# Side-chain substitutions in a minibinder against Sec6

The target is the exocyst complex component Sec6 from Mesangiospermae, possibly a single domain of the protein.

Target sequence: MIFDAQYLLRYAQPTFLHHLKEAVLQTVSVIFEDPGVQELLVKLYHKEWSEGQVTEYLVATFGDYFTDVKMYIEERSFRRFVEACLEETVVVYVDRLLTQKNYIKEETIERMRLDEEFIMDFFREHISVSKVENRVSVLSDLRELASAESLDTFTLIYTNILEHQPDCPPEVVEKLVGLREGIPRKDAKEVIQECKDIYENSLIDGRPPKTGFVFPRVKCLTASKGGLWRKLT

Starting binder sequence: DDDDDEDRELFREYAHDPEVLEALTDRYFRRLIRESDDDEDLSYEEKKEKMFKLIAKIEKEYDKILEIILDAADD

Structure prediction before any mutation:
């Protein structure tokens, strides 16, 4: 009977990694339950956020947590924790953007760009730039969509988004169009329907996103029970 | 503690059986996580510290289990 390190990697390590990842996700969830973190998150996309330093305080808070976590766990698990924290940050920012009711204005777009830079600068100190860029690109894609000059440009940007975010459902379009001032109801309905058709065509390709699925984790999108993409699964 | 010792003995006994080894690993860590995730009325600071310690404990226990399996397989 000859042992082989490949037995351990083949049968025990994947199961161990599953449980390790679950504990990491639970820890990130607890951190986001921090009352100090919650006080910052509820401000996202409101007047206080656009004039203040909400994201700067949030990443500073993460810095304090990261210092503590490093003292308890191995470097590899720490990197998994940082990646999970970044993913949760993106999910929460998307959820807050799509849930809030204020019209998106130029100062909104400017603050969104600054937030992406602060998030990028903080997280790339701990994990690879390409991983951070991949996750933050979700936020920059939505900012570009929200800042589209015209409704025609809007559908073009949505098409480009689906090339690297195929999990971005047309309900995102619905919500962002609703946050633009002065859109005639007929024009909004036409753009939304065009984007639904684009999305349905993209499902035929079946291409997965680069680094996982953000939009299925967004609460305001998963509350919909009548979405077309649910029926296709 | 007594359950931990019994499981560690089983890892030693079944170190050459990959299907049993996988099942033992899953059972061991499910129990470890369940015991730490008691629905106690904990403050936020207590929950935070508990979760950091859980990750560290999972890492530590996996290292111990690997040593047991490799030692048993080495005859």
């Amino acid at each position: 009977m000859i042992f082989d390190a490949q037995y351990l990697l083949r049968y025990a390590q994947p199961t161990f990694l599953h449980h390790l990842k679950e504990a990491v996700l639970q820890t990130v969830s607890v951190i986001f339950e921090d009352p100090g973190v919650q006080e910052l998150l509820v401000k996202l996309y409101h007047k206080e956020w656009s004039e203040g330093q909400v994201t700067e305080y949030l990443v500073a808070t993460f810095g304090d947590y990261f210092t503590d976590v490093k003292m308890y766990i191995e470097e590899r698990s720490f990197r998994r924790f940082v990646e999970a924290c970044l993913e949760e940050t993106v999910v929460v920012y998307v959820d807050r953007l799509l849930t809030q009711k204020n019209y998106i204005k130029e100062e909104t777009i400017e603050r969104m760009r600054l937030d992406e830079e602060f998030i990028m600068d903080f997280f790339r100190e701990h994990i690879s730039v390409s991983k951070v860029e991949n996750r933050v690109s979700v936020l920059s894609d939505l900012r570009e969509l929200a800042s589209a000059e015209s409704l025609d440009t809007f559908t073009l940007i949505y098409t480009n988004i689906l090339e690297h975010q195929p999990d971005c459902p047309p309900e995102v379009v619905e919500k962002l169009v609703g946050l633009r001032e002065g859109i005639p109801r007929k024009d909004a309905k036409e753009v939304i329907q065009e984007c639904k058709d684009i999305y349905e065509n993209s499902l035929i390709d079946g291409r997965p996103p680069k680094t996982g699925f953000v939009f299925p984790r967004v609460k305001c999108l998963t509350a919909s029970k009548g979405g077309l993409w649910r029926k296709l699964t | 503690d007594d359950d931990d010792d019994e499981d560690r003995e089983l890892f030693r006994e079944y170190a050459h059986d990959p299907e049993v080894l996988e099942a033992l690993t899953d059972r061991y860590f499910r129990r470890l996580i369940r015991e730490s995730d008691d629905d106690e009325d904990l403050s936020y600071e207590e929950k935070k510290e508990k979760m950091f310690k859980l990750i560290a404990k999972i890492e530590k226990e996996y290292d111990k289990i690997l040593e047991i399996i490799l030692d048993a397989a080495d005859d």

All structures and effects on binding described here are computed from a model of the interface, not measured.

## 1. Positions 26, 33 and 55

With glutamate in place of the binder's Asp26, leucine in place of Ile33 and valine in place of Ile55, predicted affinity falls. Glu26 keeps a hydrogen bond to target His19 but leaves Thr15, and the shorter Val55 no longer reaches target Thr27. These losses may outweigh Leu33's added contact with target Glu22 and Ala23. The starting design remains the baseline.

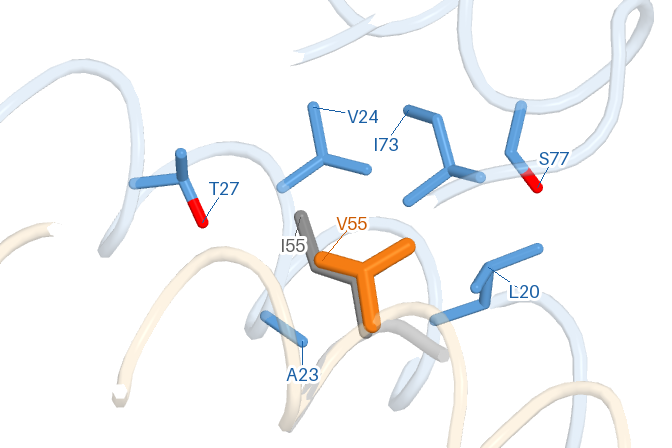
Valine in place of Ile55 near target Ala23, Val24, Thr27 and Ile73, with the old side chain gray, the new one orange and target residues blue. In every panel, a dashed line is a polar contact in that particular model; the text goes by what most predictions agree on, which may be fewer bonds.

## 2. Positions 51 and 52

Leucine in place of Met51 and arginine in place of Phe52 are together predicted to impair binding. In helix 3, Leu51 adds contact with target Val30. Arg52 forms a salt bridge with target Asp68 but gives up the ring's contacts with Thr27, Tyr65 and Val69. The charge pair may not make up for uncovering that largely nonpolar patch.

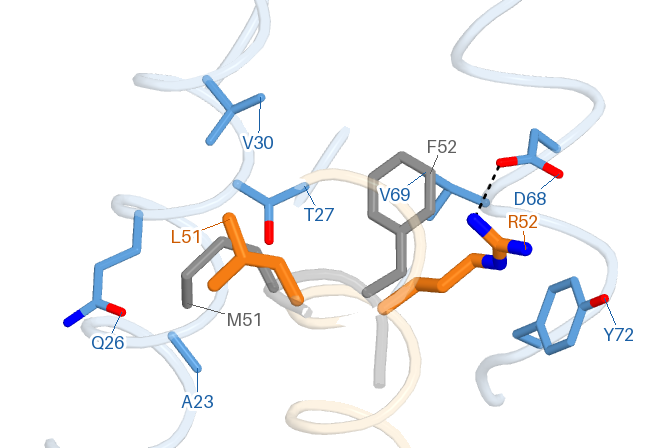
Leucine in place of Met51 and arginine in place of Phe52, near target Thr27, Val30, Asp68 and Tyr72.

## 3. Positions 25, 48 and 52

A mutant with methionine in place of Thr25, phenylalanine in place of Lys48 and arginine in place of Phe52 is predicted to bind better. Lys48 met only target Tyr65, whereas Phe48 lies against Thr27, Ile31, Tyr65, Asp68 and Val69. It plausibly covers the surface that Phe52 vacates, while Arg52 pairs with target Asp68. Met25 trades target Thr15 for Ala12. Their separate contributions are unresolved, and all three enter the baseline.

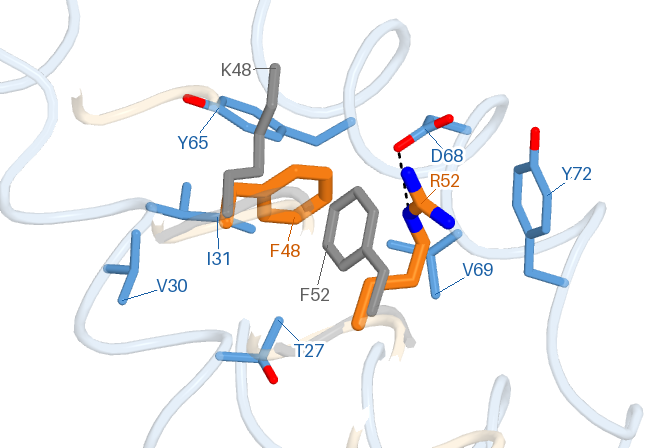
Phenylalanine in place of Lys48 and arginine in place of Phe52, near target Thr27, Ile31, Tyr65, Asp68 and Val69.

## 4. Positions 29 and 52

Tyrosine in place of Phe29 and tyrosine in place of Arg52 are predicted to be neutral as a pair. Tyr29 preserves contact with target Phe16 and His19. Tyr52 still meets target Asp68, Val69 and Tyr72 but forms no salt bridge, suggesting that the bridge is dispensable here. The baseline is unchanged.

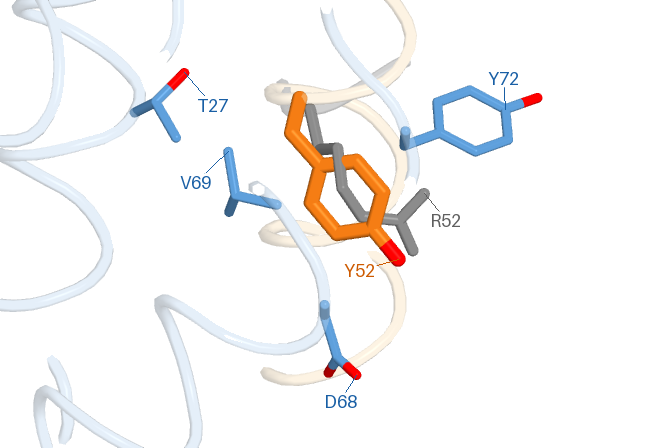
Tyrosine in place of Arg52, beside target Asp68, Val69 and Tyr72.

## 5. Positions 18, 56 and 70

Alanine in place of Pro18, phenylalanine in place of Ala56 and lysine in place of Leu70 are jointly predicted to be deleterious. Ala18 touches target Tyr7 as well as Tyr11, and Phe56, despite its size, only grazes target Tyr72 and Ile73. Lys70 loses leucine's contact with target Leu8, and the binder's Phe29 parts from target Phe16. Reduced hydrophobic contact is a possible cause.

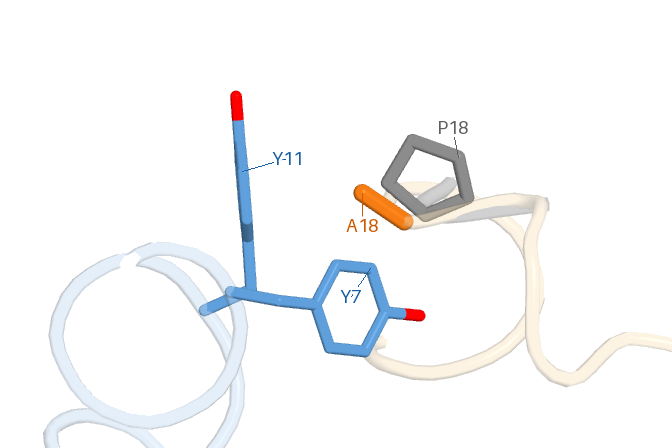
Alanine in place of Pro18, beside target Tyr7 and Tyr11.

## 6. Positions 16, 18, 33 and 51

Predicted affinity falls with isoleucine in place of His16, methionine in place of Pro18, leucine in place of Ile33 and glutamate in place of Met51. Ile16 reaches target Phe3, Met18 spreads from Tyr11 onto Phe3, Tyr7 and Leu8, and Leu33 adds target Ala23. Glu51 stays against target Gln26 and Thr27. These contacts do not explain the decline, though partly burying a carboxylate or losing proline's rigidity could be costly.

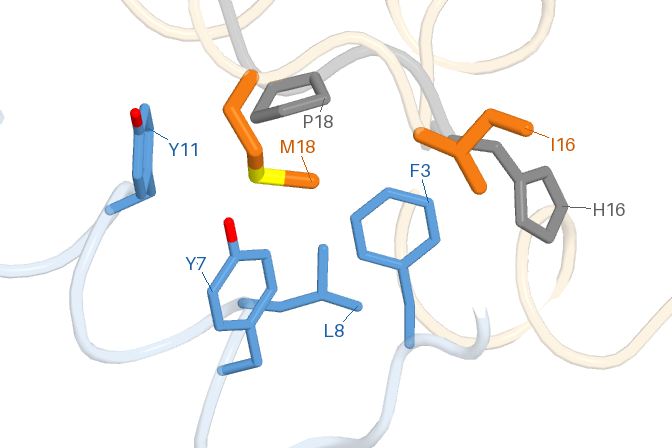
Isoleucine in place of His16 and methionine in place of Pro18, near target Phe3, Tyr7, Leu8 and Tyr11.

## 7. Positions 15, 26 and 54

With leucine in place of Ala15, leucine in place of Asp26 and methionine in place of Leu54, the binder is predicted to bind much worse. Leu15, in a loop, gains target Leu8. Leu26 rests against target Thr15 but cannot accept the hydrogen bond from His19. Met54 only brushes target Ala23, and the binder's Phe29 loses target Phe16. A looser fit around the target's His19 helix may account for the drop.

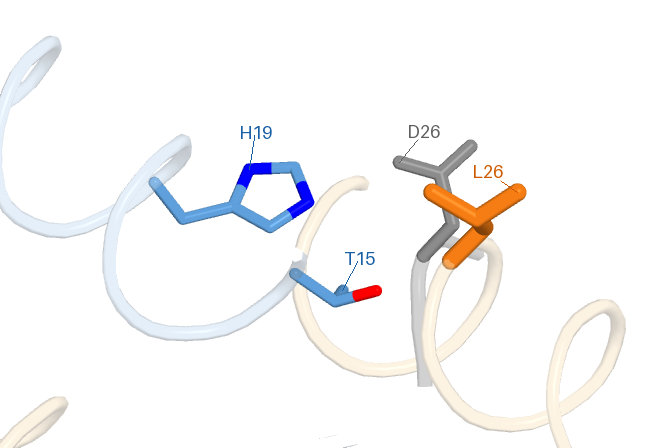
Leucine in place of Asp26, near target Thr15 and His19.

## 8. Positions 29 and 48

Leucine in place of Phe29 and serine in place of Phe48 are predicted to be severely harmful. The mutant cannot be placed reliably on the target, so its contacts are unknown. In the baseline, Phe29 covers target Phe16 and His19, and Phe48 covers the patch around Ile31 and Tyr65. Removing both rings probably deprives helices 2 and 3 of an anchor each.

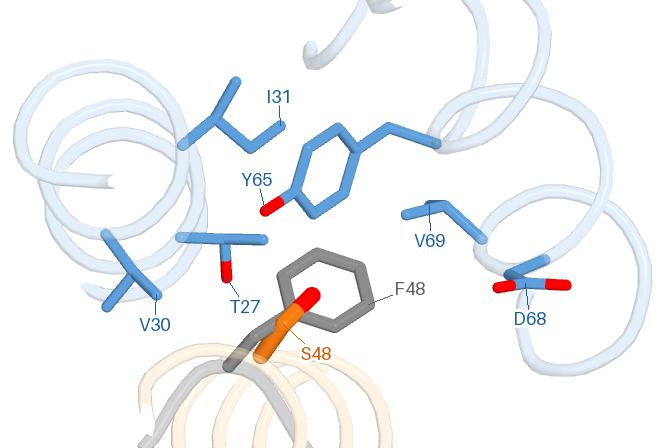
Serine in place of Phe48, with target Thr27, Ile31, Tyr65 and Val69.

## 9. Positions 16 and 18

The mutant carrying lysine in place of His16 and leucine in place of Pro18 is predicted to bind worse. Lys16 loses histidine's faint contact with target Tyr7, while Leu18 meets both Tyr7 and Tyr11. The contacts offer little explanation. Every replacement of Pro18 so far accompanies a decline, so proline may help shape the start of helix 2.

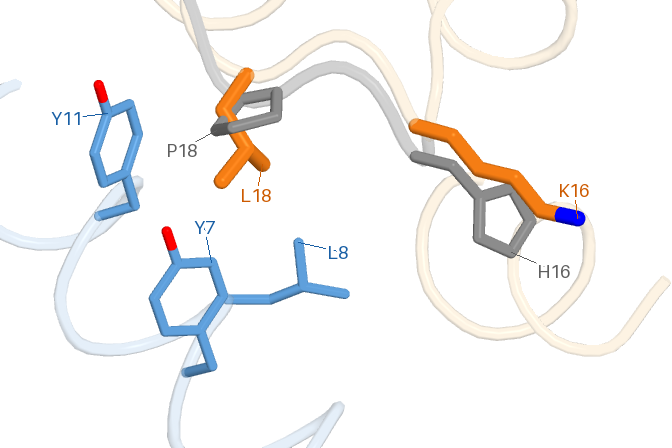
Lysine in place of His16 and leucine in place of Pro18, near target Tyr7, Leu8 and Tyr11.

## 10. Positions 51 and 58

With leucine in place of Met51 and leucine in place of Ile58, predicted affinity rises. Leu51 adds target Val30 to Gln26 and Thr27. Leu58 exchanges firm contact with target Phe16 and Leu20 for light contact that also takes in His19 and Ala23. Leucine's greater helix propensity relative to isoleucine may help. Leu51 also appeared in mutant 2, so its value may depend on context. Both substitutions join the baseline.

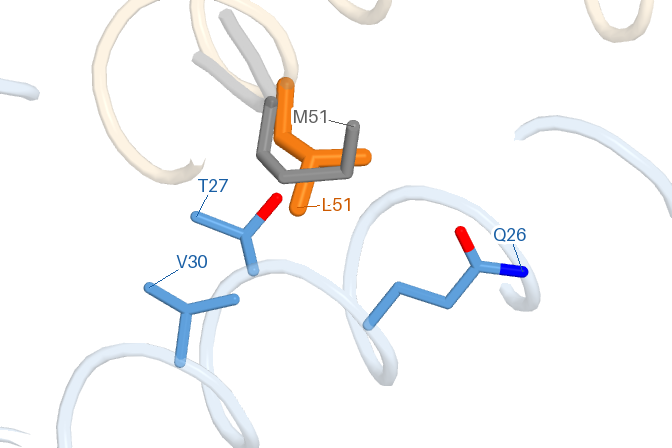
Leucine in place of Met51, against target Gln26, Thr27 and Val30.

## 11. Positions 51, 58 and 59

Phenylalanine in place of Leu51, glutamate in place of Leu58 and glutamine in place of Glu59 are predicted to impair binding. Phe51 keeps the same partners. Gln59 removes a like-charge pairing with target Glu74 and hydrogen bonds to Glu74 and Ser77, but loses Ile73. Glu58 hydrogen bonds to the backbone of target Leu20, yet brings charge into a largely hydrophobic site, which may carry a desolvation cost.

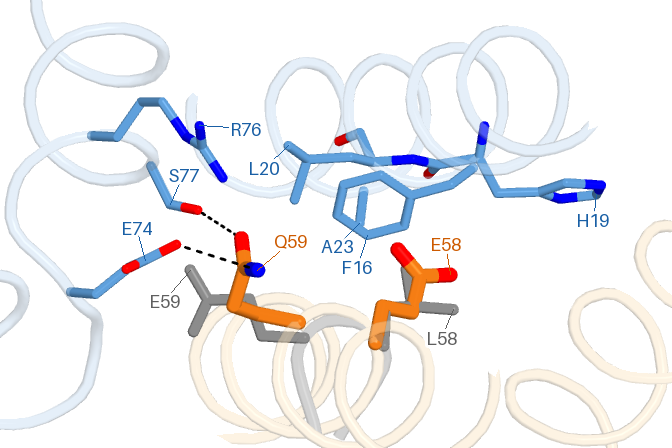
Glutamate in place of Leu58 and glutamine in place of Glu59, near target His19, Leu20, Glu74 and Ser77.

## 12. Positions 22 and 30

Glutamine in place of Glu22 and threonine in place of Arg30 leave predicted affinity about level. Gln22 settles against target Tyr11 and hydrogen bonds to its backbone, while the short Thr30 nearly loses target His19. The gain and loss in helix 2 may cancel, or both may be minor. Neither substitution is kept.

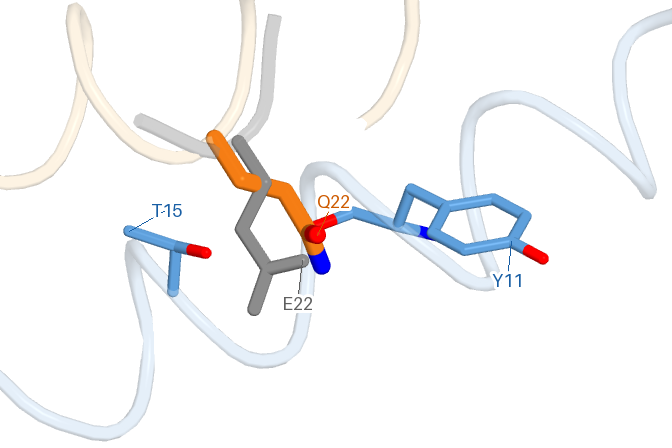
Glutamine in place of Glu22, near target Tyr11 and Thr15.

## 13. Positions 30, 37, 44 and 53

Glutamine in place of Arg30, asparagine in place of Asp37, histidine in place of Tyr44 and aspartate in place of Lys53 are together predicted to be beneficial. In the baseline, Tyr44 lies against target Asp34 and Pro35. The smaller His44 meets Val30, Asp34 and Tyr65, hydrogen bonding to Tyr65 and the Val30 backbone. Asn37 gains a hydrogen bond to target Gln26, Gln30 retains His19, and Asp53 skims Tyr72. The new polar pairings may underlie the gain, and all four substitutions are carried forward.

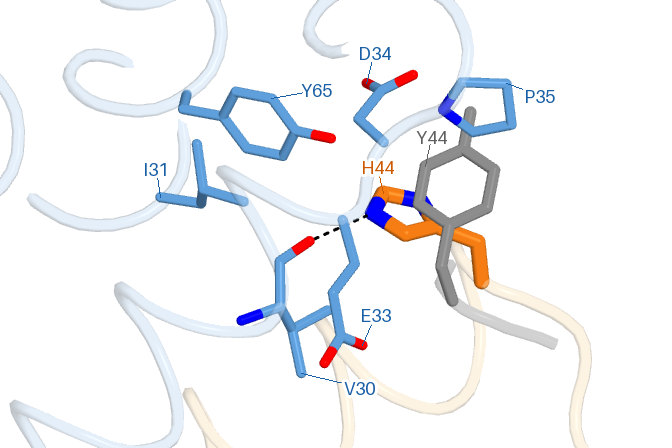
Histidine in place of Tyr44, near target Val30, Asp34, Pro35 and Tyr65.

## 14. Positions 19 and 45

Lysine in place of Glu19 and arginine in place of Glu45 are predicted to be harmless but bring no gain. Position 19 stays clear of the target. Arg45 forms a salt bridge with target Asp68, which the binder's Arg52 already engages, so it may be redundant. The binder's His44 also gains a hydrogen bond to the target Asp34 backbone but loses packing against Tyr65. The baseline stands.

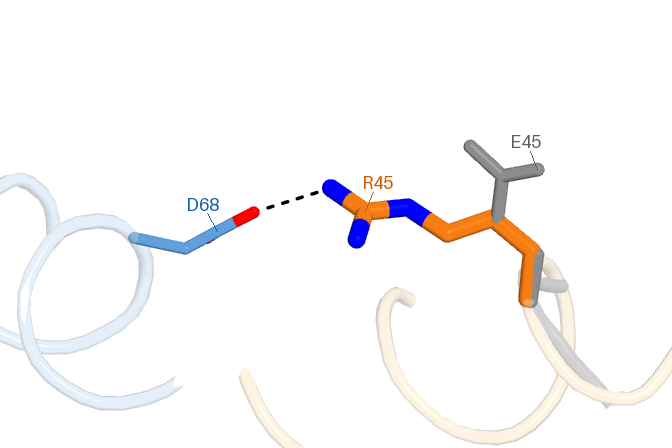
Arginine in place of Glu45, beside target Asp68.

## 15. Positions 16, 54 and 59

Predicted affinity falls with phenylalanine in place of His16, methionine in place of Leu54 and aspartate in place of Glu59. Phe16 finds no stable partner, and Met54 again loosens contact with target Ala23. The shorter Asp59 loses target Ile73, and the binder's Tyr62 loses its hydrogen bond to the target Gln13 backbone. New salt bridges from Asp59 and Asp63 to target Arg76 apparently do not compensate.

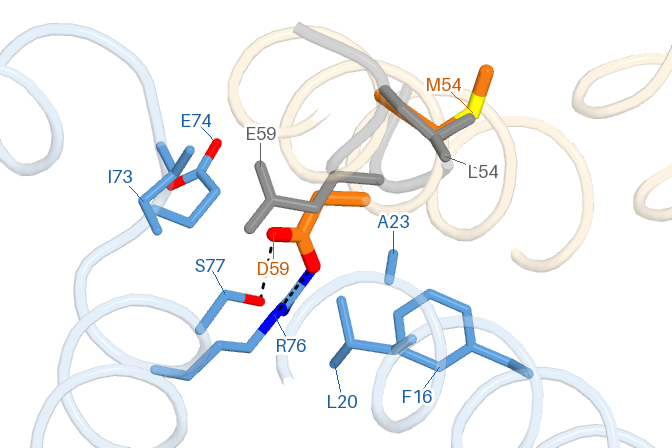
Methionine in place of Leu54 and aspartate in place of Glu59, near target Ala23, Ile73, Arg76 and Ser77.

## 16. Positions 18, 26, 33 and 62

A mutant with leucine in place of Pro18, tyrosine in place of Asp26, tyrosine in place of Ile33 and arginine in place of Tyr62 is predicted to bind far worse. No dependable binding arrangement emerges. In the baseline, Asp26 and Ile33 both meet target His19, and Tyr62 lies against target Ala12, Gln13 and Phe16. Two bulky rings could crowd His19, and arginine may suit the Phe16 surface poorly, but the cause is uncertain.

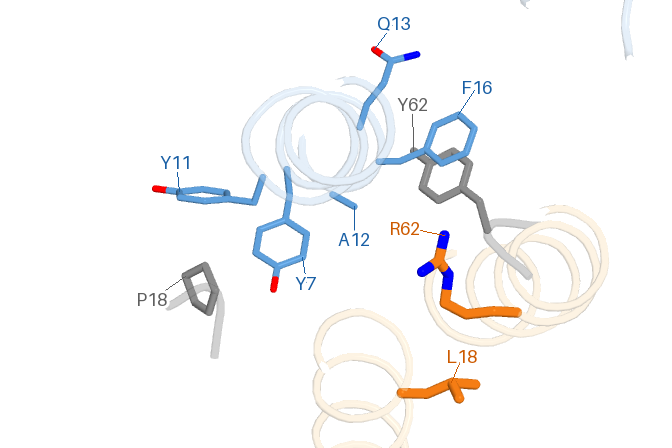
Arginine in place of Tyr62 and leucine in place of Pro18, laid onto the baseline's pose near target Tyr7, Tyr11, Gln13 and Phe16.

## 17. Positions 13, 63 and 69

Lysine in place of Glu13, lysine in place of Asp63 and valine in place of Ile69 are predicted to be neutral overall. Lys13, in helix 1, stays off the interface. Lys63 turns a like-charge pairing with target Glu74 into a salt bridge, while the shorter Val69 loses target Leu8. These effects may offset each other, and none of the substitutions is retained.

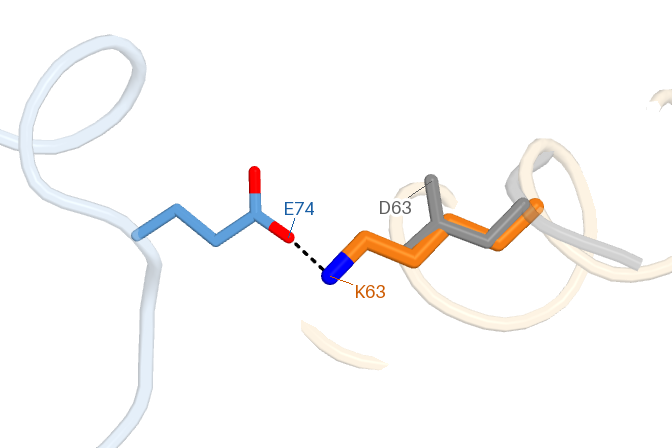
Lysine in place of Asp63, beside target Glu74.

## The resulting design

The best design is mutant 13, which also carries the substitutions of mutants 3 and 10. It is predicted to bind far better than the starting design, with a confidently modelled interface.

Final binder sequence: DDDDDEDRELFREYAHDPEVLEALMDRYFQRLIRESNDDEDLSHEEKFEKLRDLIAKLEKEYDKILEIILDAADD

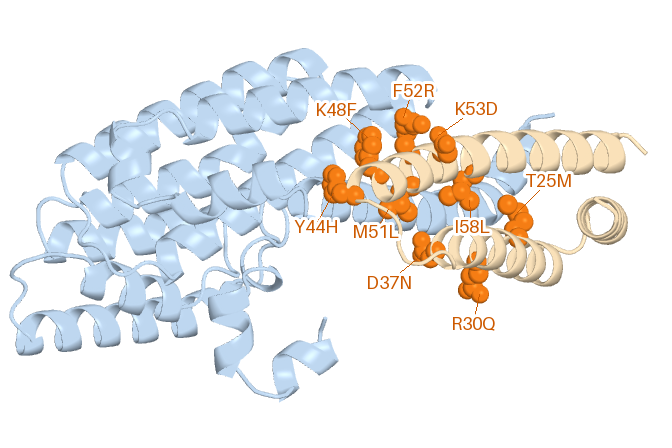
The final complex, with the target pale blue, the binder pale orange and side chains that differ from the start as orange spheres.

## What the predictions favor against Sec6

Binder helices 2 and 3 carry the interface. Because substitutions came in groups, each preference is an inference.

The predictions favor an aromatic ring at binder position 48, over target Thr27, Ile31, Tyr65 and Val69, and another at 29, against target Phe16 and His19. With Phe48 present, position 52 accepts arginine or tyrosine. Aliphatic side chains suit the stretch between these anchors, with leucine at 51, 54 and 58 and isoleucine at 55. Tyr62 extends this surface to target Gln13.

The favored polar contacts are Asp26 with target His19, Asn37 with Gln26, His44 with Val30 and Tyr65, and Glu59 with Glu74 and Ser77. Pro18 and Ile33 are best retained, since every mutant replacing either is predicted to bind worse.

The predictions argue against removing both aromatic anchors, placing carboxylates at 51 or 58, and adding bulk around target His19. Extra salt bridges at the edge of the interface bring no net predicted gain in the combinations tried.